Client: A valine in one of the target's loops stands out, with several binder side chains gathered around it. The target is a DUF551 domain-containing protein from Barnesiella sp. WM24.

Its sequence is: MLTIAPNPQQPTQMGNEWIKVSECLPPMGARVLMCIKEPKMARQSIIIGKRIPHDTTDPNNPRWHWSQVVRDTDVTHWQRLPQLPNDNG

The starting minibinder, 94 residues long, is: GLEELKKLLPSMDPKKLRDVAERGVRYAKNDQLTSETMSSLVDDLGDVNPKAAEPLRAMFYPFDNLSPEEKKERQRQAKEFFEAADKYVKEAEQ

Co-folded model of the target and the binder:
């Protein structure tokens, strides 16, 4: 009898899932895939970017922005970059 | 585009615009108008005048996918805007 209890840290889809920015932001400075959905466009797009600190900082209200020129509301999901291919196949 | 941005300058408070204009000119002079710096400048321009953020954002979205020639043209246009903004701020401070 095979029983697989979910580990709190184990995803069911093996880690290739898109993560909603409304639920969880990527780590600051980590390069990620950004899923962009413009309200007027039928399709989504994917670009590479990261969260970076804003040039001006209030210690009580630190700001950040994407490294790409996007509307924050158009960024819906992010995902870790895939591992680069290696020549061993 | 650029002409929309220039038309909005008289509606902007020069005291609020000063930092954006100075940073924009400095980045342009140092060949540092990149997606990262422009993202910061667009956000701050939106704080000065929300209507101005959209034309500037459109010039750089999605910047990394543009050809090298188109990137240079967009950087040239942004530089022109920031120079115009800097001039406007300096004239208002006279």
């Amino acid at each position: 009898m095979l029983t697989i209890a979910p580990n709190p840290q184990q995803p069911t889809q093996m880690g290739n899932e898109w993560i909603k920015v409304s639920e969880c932001l990527p780590p600051m400075g980590a390069r990620v895939l950004m899923c962009i959905k413009e309200p007027k466009m039928a399709r989504q797009s994917i670009i590479i970017g990261k969260r970076i600190p804003h040039d001006t900082t209030d210690p009580n209200n630190p700001r950040w922005h994407w490294s790409q020129v996007v509307r924050d509301t158009d960024v819906t999901h992010w995902q870790r970059l895939p591992q680069l291919p290696n020549d061993n196949g | 585009g650029l002409e929309e941005l220039k038309k909005l300058l008289p509606s902007m408070d020069p005291k609020k615009l000063r930092d954006v204009a100075e940073r924009g000119v400095r980045y342009a002079k140092n060949d540092q108008l990149t997606s990262e710096t422009m993202s910061s400048l667009v956000d701050d321009l939106g704080d000065v005048n929300p209507k101005a953020a959209e034309p500037l954002r459109a010039m750089f979205y999605p910047f990394d996918n543009l050809s090298p020639e188109e990137k240079k043209e967009r950087q040239r246009q942004a530089k022109e805007f920031f120079e115009a903004a800097d001039k406007y701020v300096k004239e208002a401070e006279q």

How do they meet?

Consultant: All structures and binding changes here come from computation, not measurement. That valine is target V69, contacted by binder S39 and V42 in helix 3 and R57 and F60 in helix 4. Around it, the binder forms salt bridges with target K50, D55, R63 and R71. Each variant is compared with the parent sequence, meaning the best design so far.

Client: What do the binder mutations D47->P and R57->L do?

Consultant: Predicted affinity is far lower. In the parent sequence, D47 pairs with target R63, while R57 lies against target V69, V70 and R71. Proline removes the charge and may distort helix 3, but the variant has no reliable placement, so its contacts are unknown.

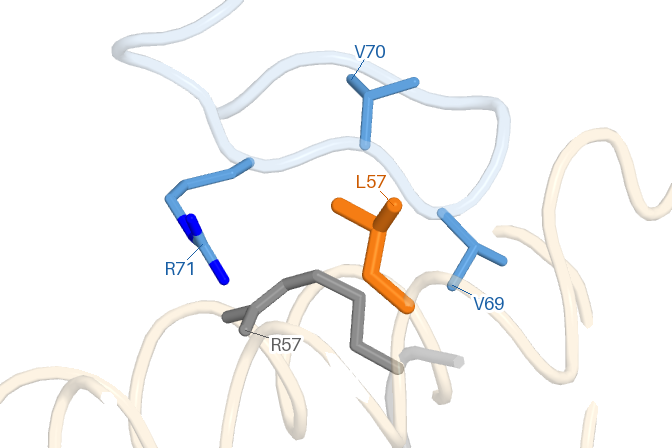
Binder R57->L beside target V69, V70 and R71, with the old side chain gray, the new one orange and target residues blue. Dashes in these pictures mark polar contacts in a single prediction; the text goes by what most predictions agree on, which may be fewer bonds.

Client: And E36->V in helix 3 with E54->H in helix 4?

Consultant: The pair is predicted to be severely damaging. E36 forms a salt bridge with target K50, and E54 with target R71. Neither replacement is acidic, which may matter, although no dependable bound structure emerges to show it.

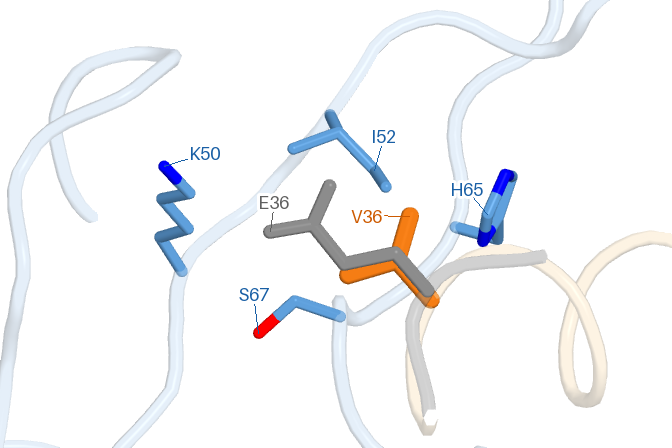
E36->V, overlaid on the parent pose, near target K50, I52 and S67.

Client: What about S35->T and D44->G, both in helix 3?

Consultant: This variant is much less likely to bind, by the model, and its position is uncertain. S35 normally hydrogen-bonds to target Q68, and D44 engages target H54 and R63. Threonine keeps a hydroxyl but adds a branch, while glycine removes the side chain; either could be responsible.

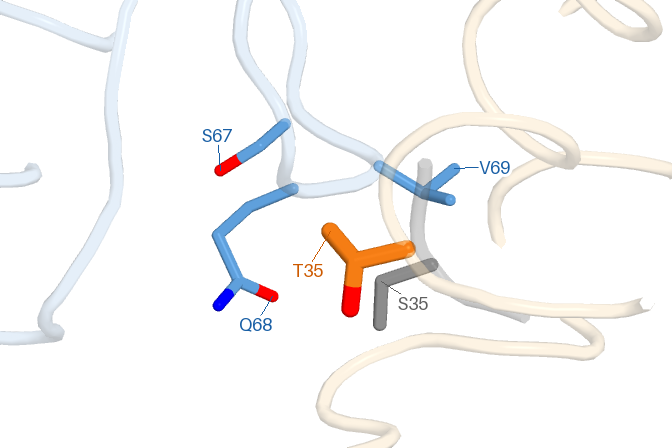
S35->T, superimposed on the parent pose, with target S67, Q68 and V69.

Client: How does D47->E fare with Y61->N, in the loop after helix 4?

Consultant: It is expected to be a far weaker binder, with no trustworthy pose. Glutamate keeps the charge that pairs with target R63 but lengthens its reach. Asparagine lacks the ring that rests on target V70, so lost packing is one plausible cause.

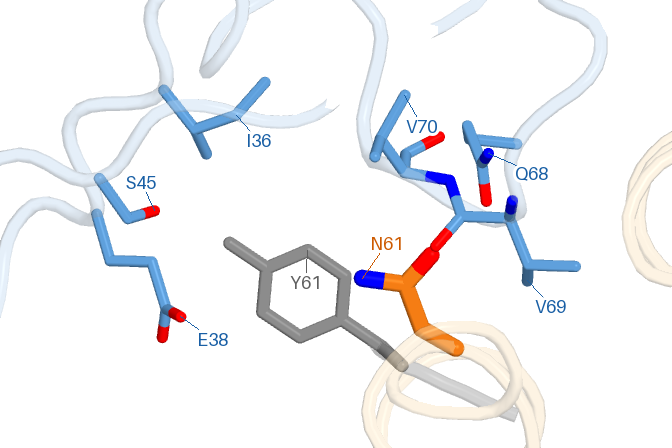
Y61->N, laid onto the parent pose, near target E38, V69 and V70.

Client: Suppose helix 3 takes S35->R and D43->R.

Consultant: That is predicted to be strongly deleterious. It replaces the serine bonded to target Q68 and an aspartate that only grazes target H54, R63 and H65. The new contacts are unresolved, but added positive charge near R63 could be repelled.

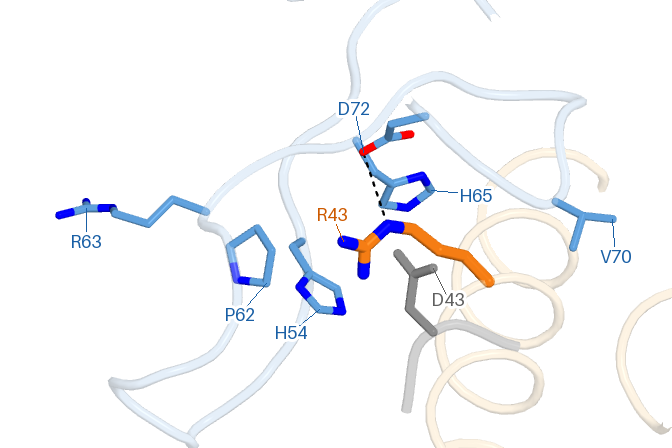
D43->R beside target H54, R63, H65 and D72.

Client: What follows from S40->F in helix 3 and R57->M?

Consultant: Binding becomes far less likely, by the model, and no clear arrangement emerges. Phenylalanine cannot reproduce serine's hydrogen bond to target D55 and may crowd the interface. Methionine could in principle lie along target V69 and V70 as arginine does, but its separate effect is unknown.

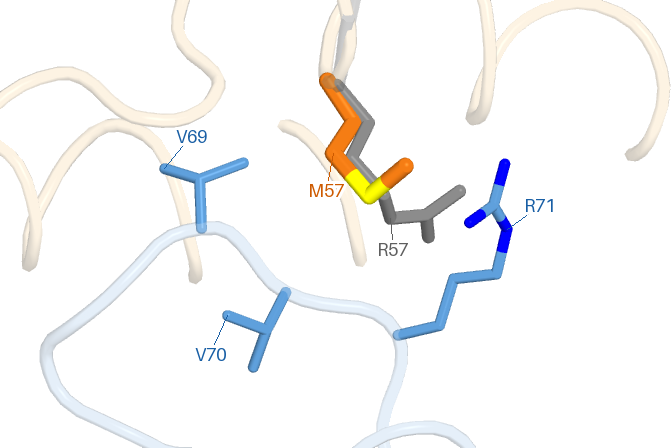
R57->M, overlaid on the parent pose, against target V69, V70 and R71.

Client: And two aromatics, S39->Y and R57->W?

Consultant: Predicted affinity drops sharply. S39 tucks against target V69 and hydrogen-bonds to the backbone of target W66 and Q68, while R57 flanks the same loop. Large rings may not fit there, though the variant cannot be placed well enough to tell.

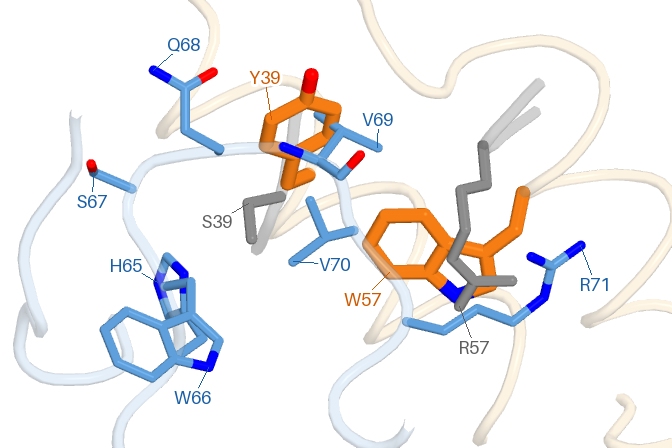
S39->Y and R57->W, set on the parent pose, along target H65 through R71.

Client: What about S39->L with D47->W?

Consultant: A much weaker binder is expected, again without a credible pose. Leucine cannot make serine's side-chain hydrogen bonds, and tryptophan cannot form the salt bridge to target R63. Both put hydrophobic bulk where polar groups seem better suited.

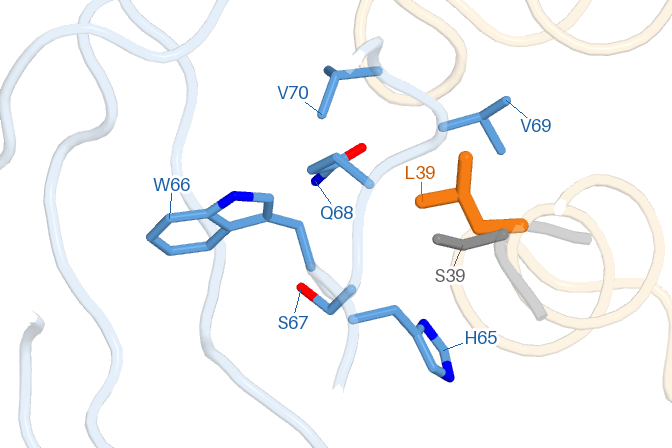
S39->L, laid onto the parent pose, near target W66, Q68 and V69.

Client: How about Y27->W in helix 2 with E36->F?

Consultant: Together they are predicted to be highly damaging. They remove the hydroxyl bonded to target D55 and the acid paired with target K50. Whether phenylalanine could use nearby target I52 is unclear, because the binder's placement is unreliable.

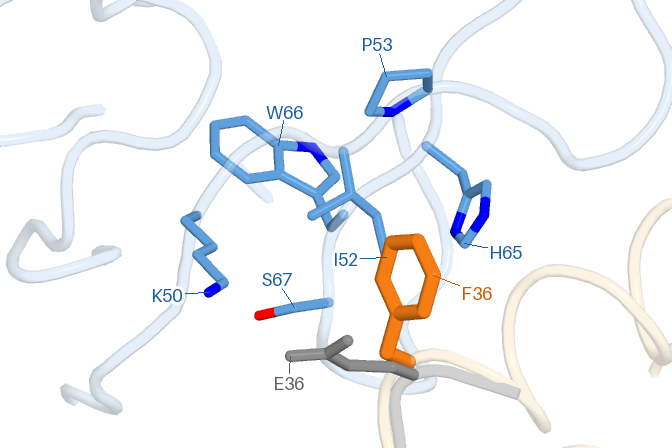
E36->F, superimposed on the parent pose, beside target K50, I52 and S67.

Client: What happens with N30->K in helix 2 and S40->G?

Consultant: The pair is predicted to be beneficial, and both mutations enter the parent sequence. Position 30 has no lasting target contact before or after. G40 gives up serine's hydrogen bond to target D55 and just brushes target H54 and H65, while binder Y61 gains packing against target V69. A smaller residue may let the helix settle differently, but the contacts do not clearly explain the gain.

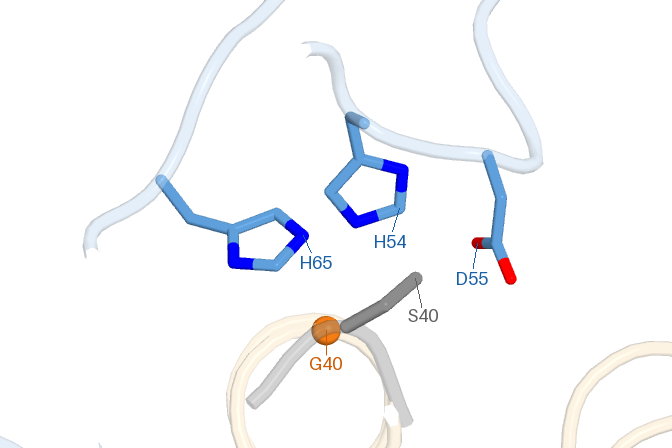
S40->G near target H54, D55 and H65.

Client: On that background, what do S39->A and D43->E do?

Consultant: They are predicted to be neutral, so neither is kept. A39 still touches target V69 but loses the hydrogen bonds to target H65, W66 and Q68. E43 gains a salt bridge to target R63 while staying near the like-charged target D72. Loss and gain may cancel, or both may be small.

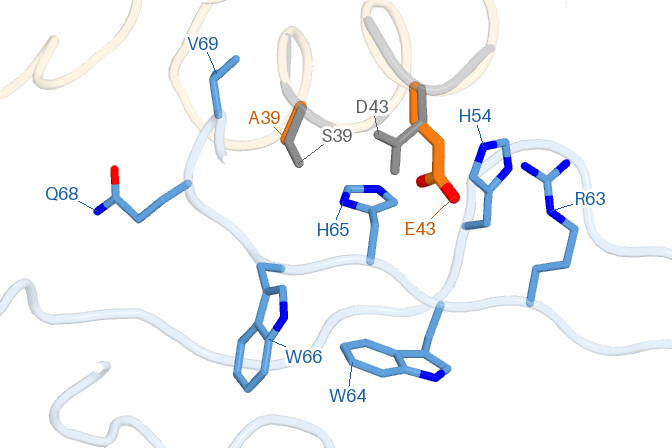
S39->A and D43->E with target R63, H65, W66, Q68 and V69.

Client: And S11->K in helix 1 with P62->L in the binder's loop?

Consultant: Predicted affinity is far higher, and this becomes the parent sequence. Position 11 makes no steady contact either way. Neither does the proline, but L62 nestles against target I36 and I47 and forms a backbone-to-backbone hydrogen bond with target V69. Leucine offers both a hydrophobic side chain and the backbone NH that proline lacks, making it the likelier contributor, though it is not tested alone.

Binder R57 and Y61 also gain hydrogen bonds to the backbone of target V70 and R71, respectively. Meanwhile, binder R23 and Y27 lose their links to target D55, and E36 its bridge to target K50, suggesting these are dispensable here.

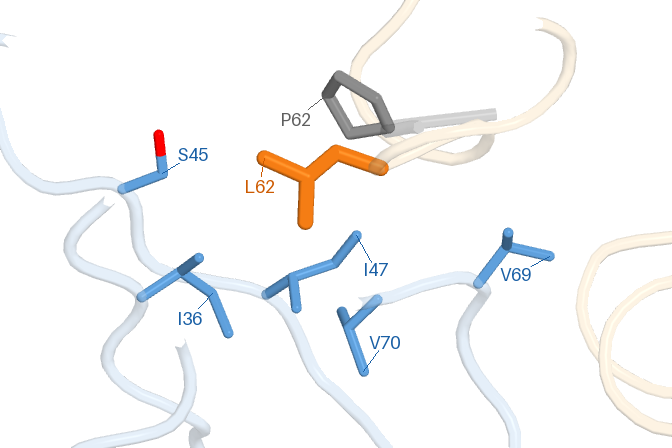
P62->L among target I36, I47 and V69.

Client: In the same loop, what about Y61->E and N65->H?

Consultant: This is expected to be a much weaker binder. In the parent sequence, Y61 lies against target E38, V70 and R71 and hydrogen-bonds to target D74. Glutamate loses those contacts and puts a negative charge near D74. The new histidine still touches target I47 but lacks asparagine's bond to the backbone of target I46. Binder L62 also loses target I36, suggesting a wider disturbance.

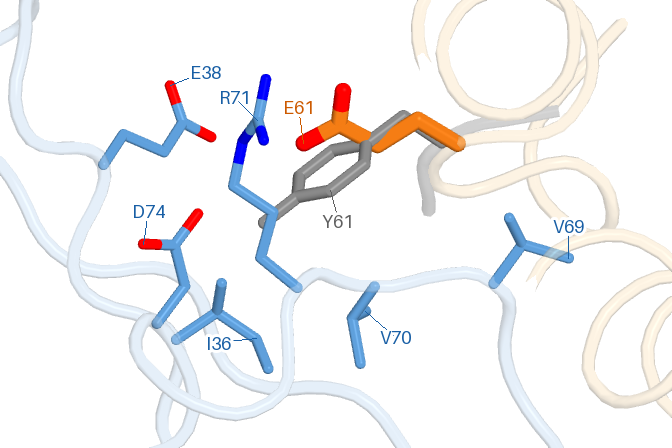
Y61->E near target E38, V70, R71 and D74.

Client: What does E54->R do alongside Y61->D?

Consultant: The combination is predicted to be strongly deleterious. R54 loses the salt bridge to target R71 and finds no steady partner. D61 pairs with target R43 but sits near the acidic target E38 and gives up the ring's packing. Both acidic replacements suggest that this patch prefers tyrosine, although each comes with another mutation.

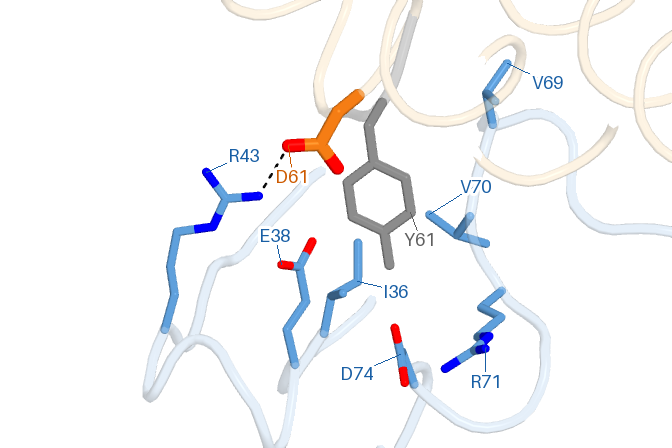
Y61->D with target E38, R43, V70 and R71.

Client: How do E36->D and E54->Y compare with the parent sequence?

Consultant: By the model, they make binding far less likely. D36 keeps contact with target I52 and restores the bridge to target K50, but loses the backbone hydrogen bond with target S67. Y54 merely skims target R71. Every replacement of E54 accompanies a large predicted loss, consistent with its salt bridge mattering.

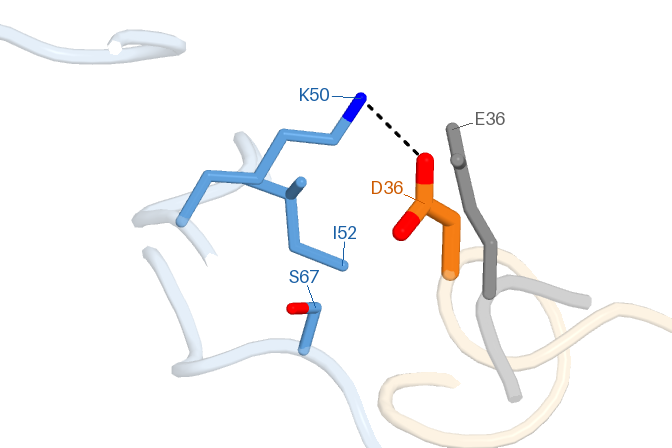
E36->D beside target K50, I52 and S67.

Client: And E36->R with S39->P?

Consultant: Predicted affinity is lower, so the parent sequence stands. R36 hardly reaches target I52 and S67, losing both packing and the backbone bond. P39 contacts target H65, Q68 and V69 without serine's hydrogen bonds, and may strain helix 3. Binder L62 again loses target I36.

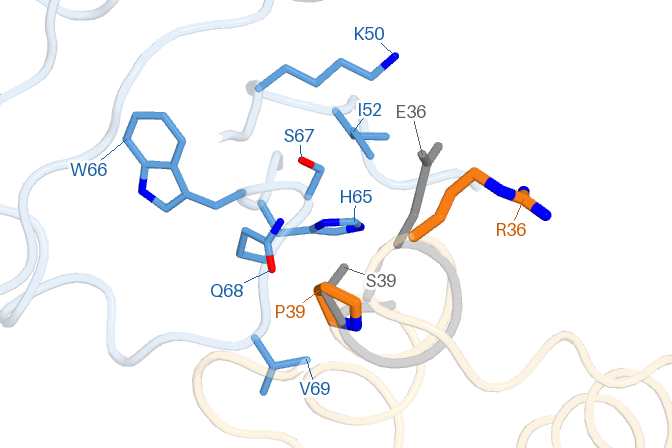
E36->R and S39->P near target I52, H65, S67, Q68 and V69.

Client: Which design comes out best overall?

Consultant: The one carrying S11->K, N30->K, S40->G and P62->L. It is expected to be a far stronger binder than the start, and its interface is modelled with confidence.

Its sequence is: GLEELKKLLPKMDPKKLRDVAERGVRYAKKDQLTSETMSGLVDDLGDVNPKAAEPLRAMFYLFDNLSPEEKKERQRQAKEFFEAADKYVKEAEQ

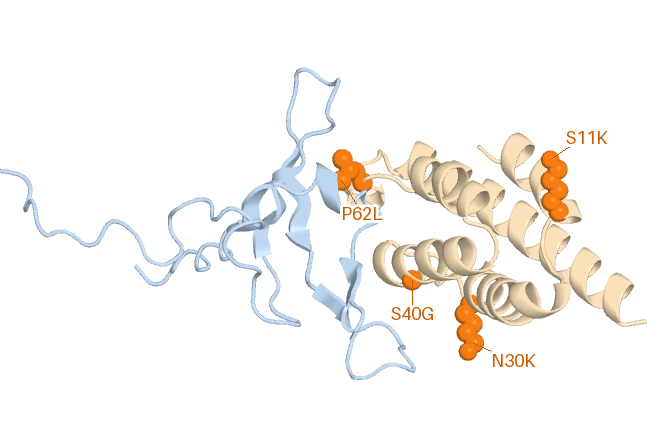
The whole final complex, with the target pale blue, the binder pale orange and side chains that differ from the start as orange spheres.

Client: So what does this target want from a binder?

Consultant: The predictions favor gripping the target loop from S67 to R71 through packing and backbone hydrogen bonds. On the binder, that means R57 and F60 against target V69, tyrosine at 61 reaching target D74, and a hydrophobic residue with a free backbone NH at 62, beside target I36 and I47. Polar S35 and D64 hold target Q68, E36 meets the backbone of target S67, and N65 that of target I46. Small residues suit binder positions 39 and 40, while acids at 44, 47 and 54 meet target H54, R63 and R71.

The predictions disfavor bulk at 39 and 40, proline in helix 3, replacing E36, E54 or R57, and small polar or acidic residues at 61. Because the mutations all come in pairs, each single-position preference remains an inference.